Nanobody design against a KTSC domain-containing protein

The target, a KTSC domain-containing protein from Alkalihalobacterium: MTLSYTTIDTENIESIAYDKTTKKFHVRFKTGEIFVYYAVTEQSYVSFMASNEKENYYLKMIKGKYEERKVS

The starting nanobody, numbered sequentially rather than by an antibody scheme: QVQLQESGGGLVQAGGSLRLSCAGSGRLSDYDSLAWFRQAPGKEREFVSSINTSDGSTVYRDSVKGRFTIARDNAANAVYLQMNSLKPEDTAVYYCAAFDFSLSLVYWGQGTQVTVSS

In silico complex, binder last:
């Protein structure tokens, strides 16, 4: 069990997790919905983590740029 | 958990070179990725380069490819950024960062100023 969600407290996003082995980026919204993004590059993830506007980064650079699956 | 200290910044003329260094208080190889970011006044902090500590693969911002090189020295417990062919638009505070992907944590250095005059 290597994946742990971290709270980031944006307007709509509650928490996130990145699985470096599978390149899956998990996003949990305050609605309770969880989306998984596939083949997310390390550059995208580190840039997301470094952003002062994380939800804006997500909307511009992740949402719609990677294969998405709703898992909850 | 880790404290990062950058050095090597300064004033340089366009076309010149600088080498930034980042030393860690703990083992940098224990992190998943080591990176350089930069921030110019009034702008957001932006990605410059990163190195994956497992396989040594490197990534560069497009605007610095061919001019900047990231490297690490495990024996010295340091990561470096060699900056060649510097341009005024490279002027920024440069930050070293260490990423723990499993905990979704990032640790930042204090930053070092790089100023490129024309």
């Amino acid at each position: 069990m290597t994946l742990s969600y971290t709270t980031i407290d944006t307007e709509n996003i509650e928490s996130i997790a990145y699985d470096k082995t599978t390149k899956k980026f998990h996003v949990r919204f305050k609605t309770g919905e969880i989306f998984v993004y596939y083949a997310v590059t390390e550059q995208s993830y580190v840039s997301f983590m470094a952003s002062n506007e994380k939800e804006n980064y997500y909307l511009k650079m992740i949402k719609g740029k990677y294969e998405e699956r709703k898992v909850s | 958990q880790v404290q990062l200290q950058e050095s090597g910044g300064g004033l340089v003329q366009a076309g010149g070179s600088l080498r930034l260094s980042c030393a860690g208080s703990g083992r940098l190889s224990d992190y998943d990725s080591l990176a350089w970011f930069r921030q110019a006044p009034g702008k957001e902090r932006e990605f410059v380069s990163s190195i994956n500590t497992s396989d040594g693969s490197t990534v560069y911002r497009d605007s610095v490819k061919g001019r900047f090189t990231i490297a690490r020295d495990n024996a010295a417990n340091a990561v470096y950024l060699q900056m060649n062919s510097l341009k005024p638009e490279d002027t920024a505070v440069y930050y070293c960062a260490a990423f723990d992907f499993s905990l979704s944590l990032v640790y930042w250095g204090q930053g070092t100023q790089v100023t490129v005059s024309s």

All structures and binding changes here are computed predictions, not measurements.

Q: In the binder's CDR3 loop, Phe99 packs against target Val46 and Met49, Ser102 grazes target Ser4, and the Leu103 backbone hydrogen-bonds to target Thr6. What does making Phe99 to Trp, Ser102 to Gly and Leu103 to Phe together do to binding?

A: Predicted binding becomes much weaker, and the starting design remains the parent, the design on which the next round builds. The variant has no reliable pose. Larger rings may crowd the interface and glycine may loosen the loop, but this round cannot separate those effects.

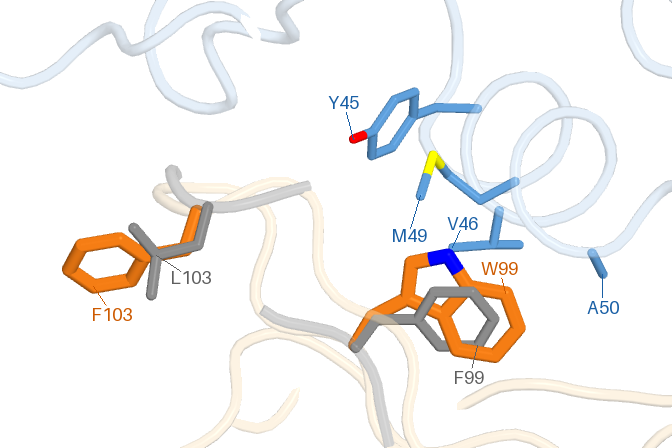
Phe99 to Trp and Leu103 to Phe near target Tyr45, Val46, Met49 and Ala50, overlaid on the parent's pose, with old side chains gray, new ones orange and target residues blue. Throughout, dashed lines are the polar contacts of just the one model drawn; some don't hold up in repeat predictions, and the text doesn't count them.

Q: Binder Asn52, in CDR2, hydrogen-bonds to Glu42 on a target helix. Would Asn52 to His be worth keeping?

A: No, predicted binding declines, and the parent stands. The variant cannot be placed with confidence. Histidine can also form hydrogen bonds, but its ring may be too bulky here.

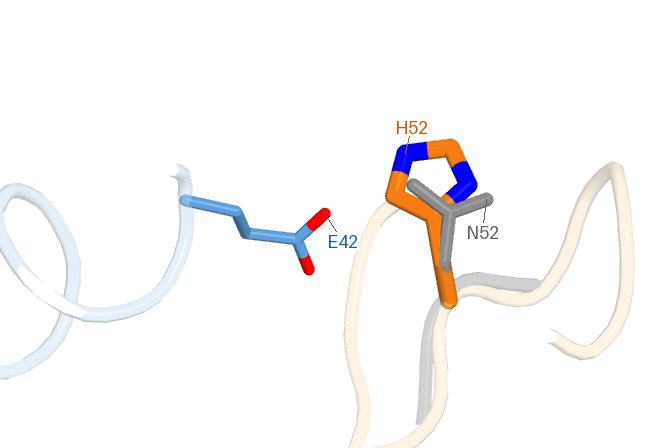
Asn52 to His beside target Glu42.

Q: At that same contact with target Glu42, is the binder's Asn52 to Asp variant going to bind worse?

A: No, it is predicted to bind better and becomes the parent. Asp52 packs against target Lys20 and Glu42 and forms a salt bridge with Lys20. Binder Asp32, already paired with that lysine, adds a backbone hydrogen bond to it, while the bond from binder Leu103 to target Thr6 is lost. Aspartate adds charge without adding bulk, and attraction to Lys20 apparently outweighs repulsion from Glu42.

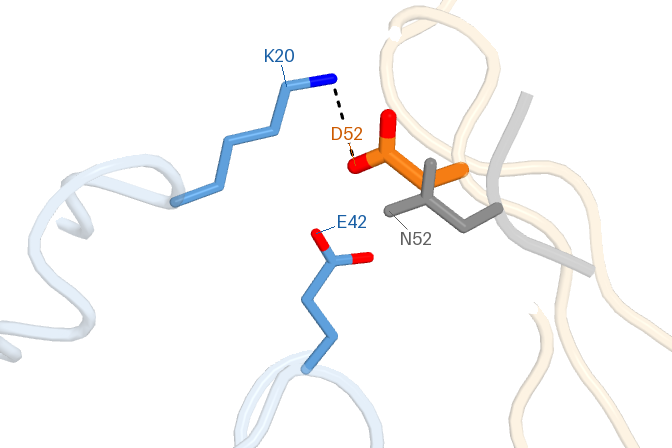
Asn52 to Asp with target Lys20 and Glu42.

Q: Binder Phe101, in CDR3, nestles among target Tyr18, Lys20, Glu42, Tyr45 and Val46. Is Phe101 to Met a gain or a loss?

A: Seemingly a large loss, with no dependable pose predicted, so Phe101 stays. Methionine is hydrophobic too, but a flexible chain probably cannot fill this tyrosine-lined site as a flat, rigid ring does.

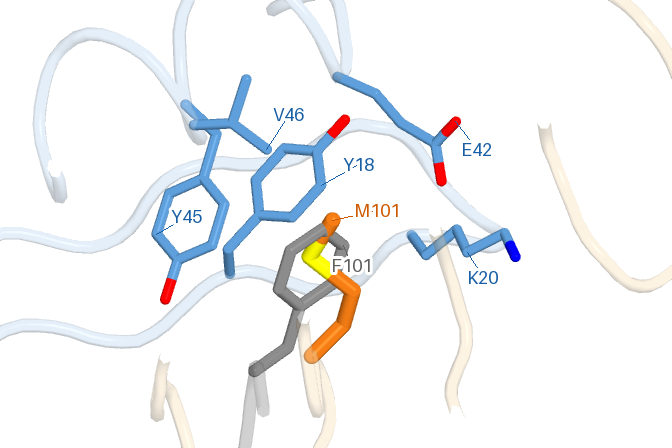
Phe101 to Met among target Tyr18, Lys20, Glu42, Tyr45 and Val46.

Q: Binder Ser33, in CDR1, brushes target Glu42 and Val46. In CDR2, Asp52 forms its salt bridge with target Lys20 and Ser54 hydrogen-bonds to the same lysine. What follows from Ser33 to Gly, Asp52 to Ser and Ser54 to Asn?

A: Modelled binding falls sharply and the pose becomes uncertain, so none is kept. Removing the charge at 52 is a plausible contributor, although either of the other substitutions could matter.

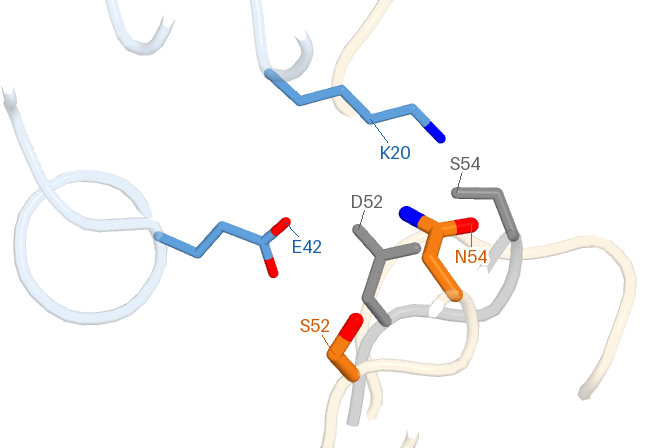
Asp52 to Ser and Ser54 to Asn near target Lys20 and Glu42.

Q: Binder Val106, in CDR3, makes only light contact with target Met49. Would Val106 to Met be worth adopting?

A: No, predicted binding declines steeply, and the valine stays. Met106 packs against target Met49 and Ala50, while binder Asp52 loses its packing on target Glu42. These contacts do not explain so large a drop, but they show that added packing need not help.

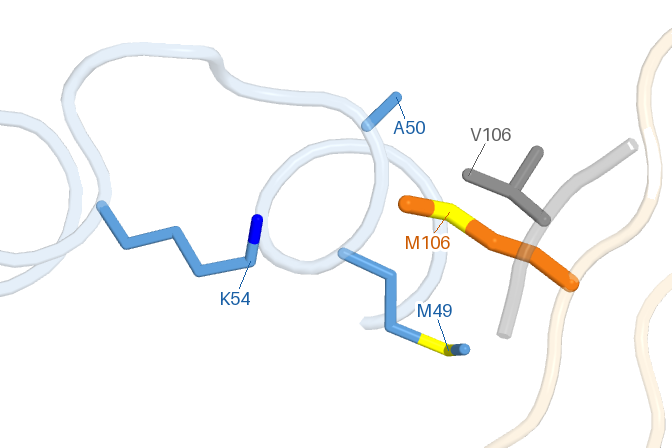
Val106 to Met with target Met49, Ala50 and Lys54.

Q: Binder Asp52 pairs with target Lys20, Val59 in CDR2 rests on target Gln43, and Phe101 sits by the target's Tyr18 and Tyr45. Will a variant with Asp52 to Glu, Val59 to Ile and Phe101 to Met bind worse?

A: Yes, far worse in the prediction, and it is dropped. No trustworthy pose emerges. Met101 was already damaging alone, so this round says little about Glu52 or Ile59.

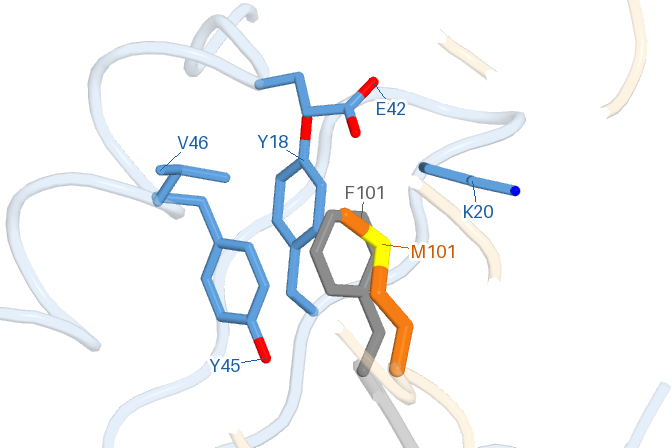
Phe101 to Met with target Tyr18, Lys20, Glu42, Tyr45 and Val46.

Q: Binder Phe99 covers Val46 and Met49 on the target helix. Does Phe99 to Gln come out as a gain or a loss?

A: A heavy predicted loss, which leaves the parent unchanged. The variant's placement is uncertain. A polar amide is probably a poor partner for those nonpolar side chains.

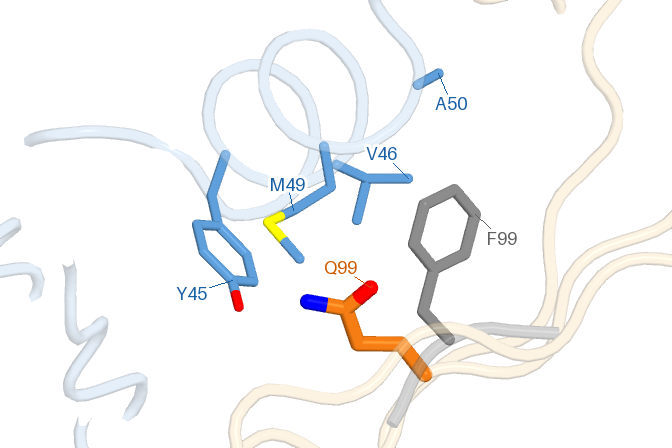
Phe99 to Gln near target Tyr45, Val46, Met49 and Ala50.

Q: Against the same target Val46 and Met49, what consequence does the binder's Phe99 to Trp have on its own?

A: Computed binding becomes much weaker, again without a reliable pose, and Phe99 stays. Tryptophan is aromatic but larger, so the site seems to select for shape as well as hydrophobicity. This substitution could have been enough to account for the first round's result.

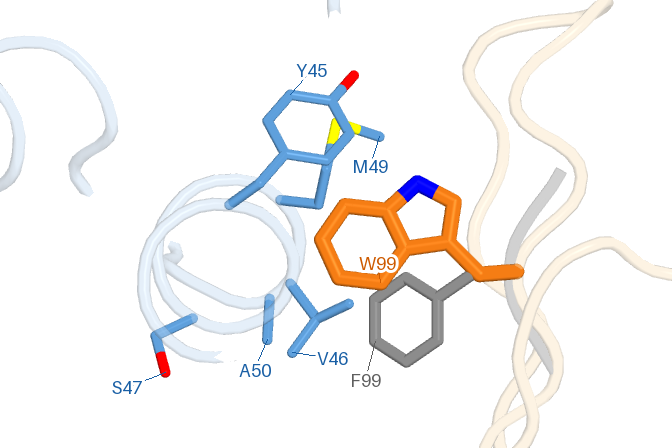
Phe99 to Trp, overlaid on the parent's pose, near target Tyr45, Val46, Ser47, Met49 and Ala50.

Q: Binder Thr53, in CDR2, lightly touches target Lys20, Phe99 lies on target Val46 and Met49, and Leu103 now only grazes target Thr6. Would Thr53 to Ile, Phe99 to Glu and Leu103 to Asp be worth keeping?

A: No, predicted binding drops greatly and no pose is convincing, so the set is discarded. A charge against the nonpolar patch at binder position 99 is the likeliest cause, though it is not isolated here.

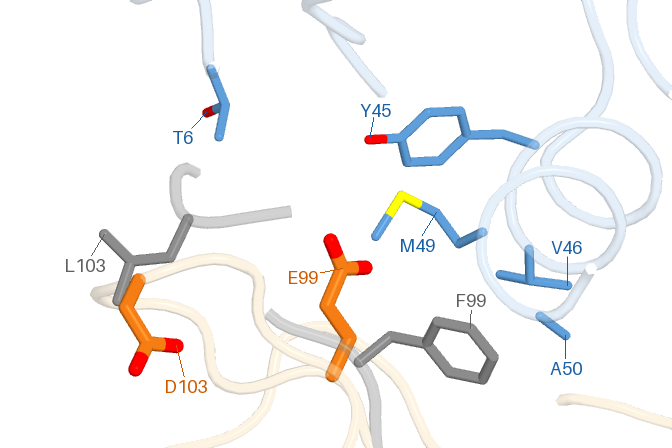
Phe99 to Glu and Leu103 to Asp, overlaid on the parent's pose, near target Thr6, Tyr45, Val46, Met49 and Ala50.

Q: Binder Asp32, in CDR1, and Asp52 both form salt bridges with target Lys20, and Phe101 packs against that lysine and the nearby tyrosines. Is binding going to be worse with Asp32 to Gln, Asp52 to Val and Phe101 to Leu?

A: Yes, it is expected to be much worse, and the parent is retained. The variant finds no dependable pose. It gives up both acidic partners of Lys20 along with the ring at 101, and their shares of the loss cannot be told apart.

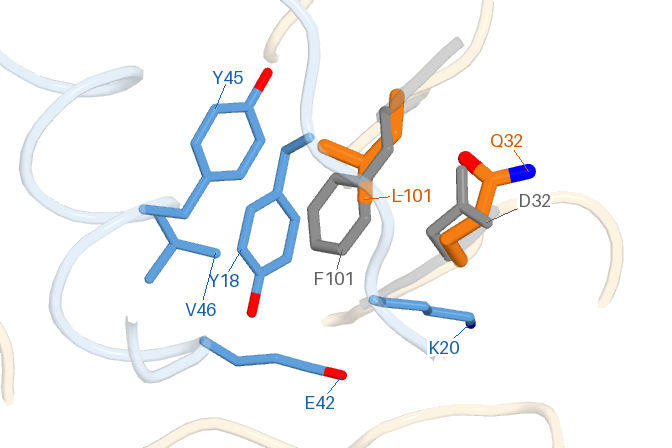
Phe101 to Leu and Asp32 to Gln, overlaid on the parent's pose, with target Tyr18, Lys20, Glu42, Tyr45 and Val46.

Q: Binder Ser54 hydrogen-bonds to target Lys20, its neighbor Asp55 has no lasting target contact, and Leu103 skims target Thr6. Do Ser54 to Asp, Asp55 to Thr and Leu103 to Gln add up to a gain or a loss?

A: Seemingly a gain in predicted binding, and all three enter the parent. Asp54 forms a salt bridge with Lys20, Thr55 makes no steady contact, and the Gln103 backbone hydrogen-bonds to Thr6. In effect, a negative charge moves to where it can reach the lysine. That may explain the gain, but no single substitution can be credited.

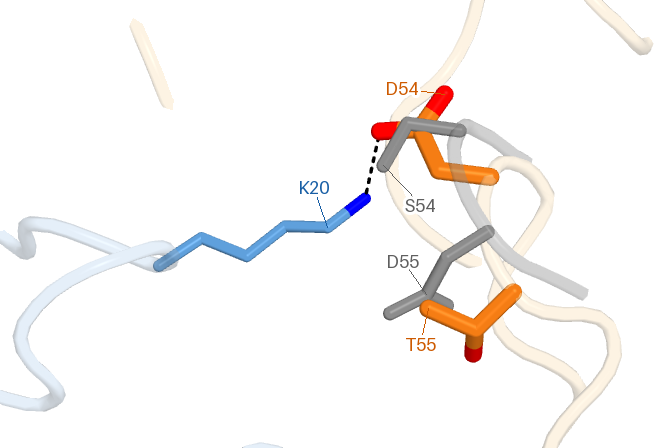
Ser54 to Asp and Asp55 to Thr near target Lys20.

Q: Binder Asp52 pairs with target Lys20 while sitting against the like-charged target Glu42. How does Asp52 to Arg affect binding?

A: Predicted binding becomes far weaker and the pose is in doubt, so Asp52 stays. Arginine could in principle pair with Glu42, but it also brings a long, positive side chain close to Lys20. With the histidine result, this suggests that the position suits something compact, preferably acidic.

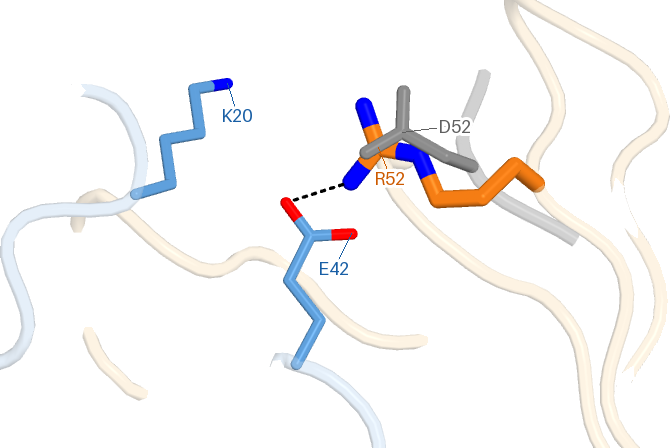
Asp52 to Arg with target Lys20 and Glu42.

Q: Binder Ser104, in CDR3, packs on target Thr6 and hydrogen-bonds to both Thr6 and target Tyr45. Would Ser104 to Ala be worth adopting?

A: Yes, predicted binding improves, and this becomes the parent. Ala104 keeps the packing on Thr6 without those hydrogen bonds, and binder Ser102 gains a backbone hydrogen bond to Thr6. A hydroxyl must shed water to enter an interface, so the serine's bonds may have been worth little, and a methyl group may let the loop settle better.

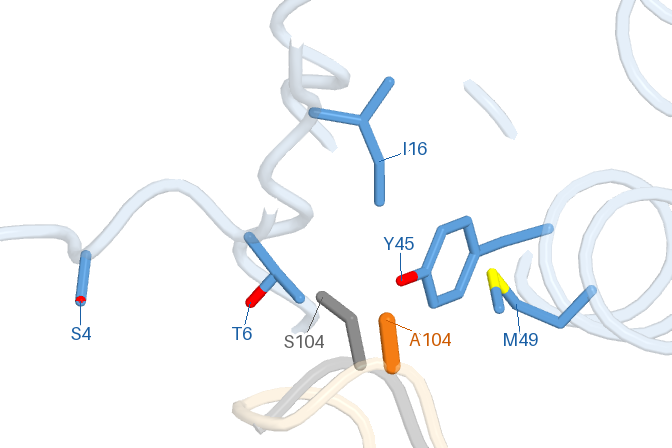
Ser104 to Ala among target Ser4, Thr6, Ile16, Tyr45 and Met49.

Q: Binder Tyr31 in CDR1 and Ser57 in CDR2 have no steady target contacts, while Val59 rests on target Gln43. Will Tyr31 to Phe, Ser57 to Ile and Val59 to Leu make binding worse?

A: No, modelled binding is better, and all three carry forward. Phe31 and Ile57 still lack steady contacts, but Leu59 reaches target Glu42 as well as Gln43. Binder framework residue Phe37 gains packing on target Ser47, while binder Val106 loses its packing on target Met49. Leucine's longer reach along the helix is a plausible reason, though it is not tested alone.

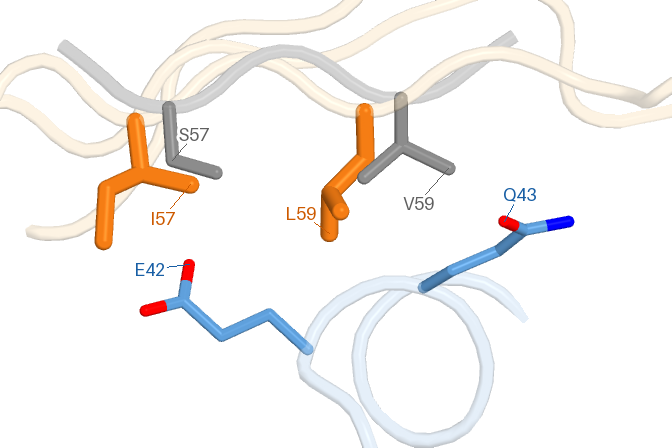
Val59 to Leu and Ser57 to Ile near target Glu42 and Gln43.

Q: With binder Phe99 still packed on target Val46 and Met49, is Phe99 to Asp a gain or a loss?

A: A large loss in the prediction, with no credible pose, so the parent stands. Aspartate probably leaves the nonpolar patch poorly covered and brings a charge that is costly to bury.

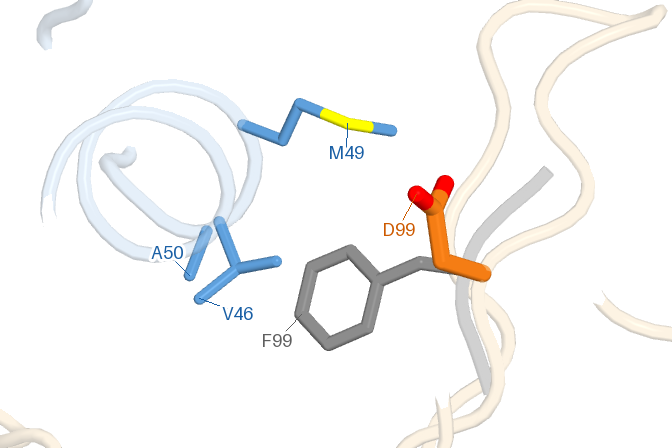
Phe99 to Asp, overlaid on the parent's pose, near target Val46, Met49 and Ala50.

The best design overall is the parent from round 15. It carries Tyr31 to Phe, Asn52 to Asp, Ser54 to Asp, Asp55 to Thr, Ser57 to Ile, Val59 to Leu, Leu103 to Gln and Ser104 to Ala. Its interface is modelled with confidence, and it is predicted to bind far better than the start.

Its sequence: QVQLQESGGGLVQAGGSLRLSCAGSGRLSDFDSLAWFRQAPGKEREFVSSIDTDTGITLYRDSVKGRFTIARDNAANAVYLQMNSLKPEDTAVYYCAAFDFSQALVYWGQGTQVTVSS

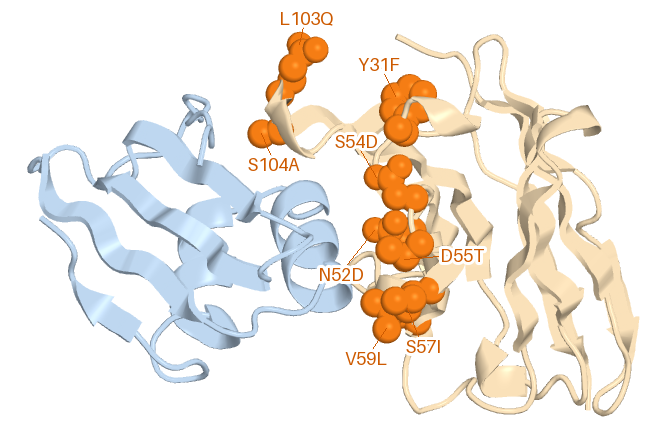
The whole final complex, with the target pale blue, the binder pale orange and the side chains that differ from the start as orange spheres.

Q: What does this target want from a binder?

A: The predictions favor nonpolar cover for the target helix running from Glu42 to Ala50. Binder Phe99 lies on target Val46 and Met49, and Phe101 fits between that helix and target Tyr18 and Lys20. Binder Leu59 extends the cover, as do framework residues Phe37, Phe47 and Trp108, which were never varied.

The predictions also favor short acidic side chains around target Lys20, supplied by binder Asp32, Asp52 and Asp54, even with target Glu42 close by. Next to target Thr6, they prefer a small nonpolar alanine at binder position 104, accompanied by a backbone hydrogen bond from Ser102.

They argue against replacing either CDR3 phenylalanine, whether with a polar, charged or larger residue at 99 or with methionine at 101. They also disfavor bulky or positive side chains at binder position 52, and methionine at 106 despite its extra packing.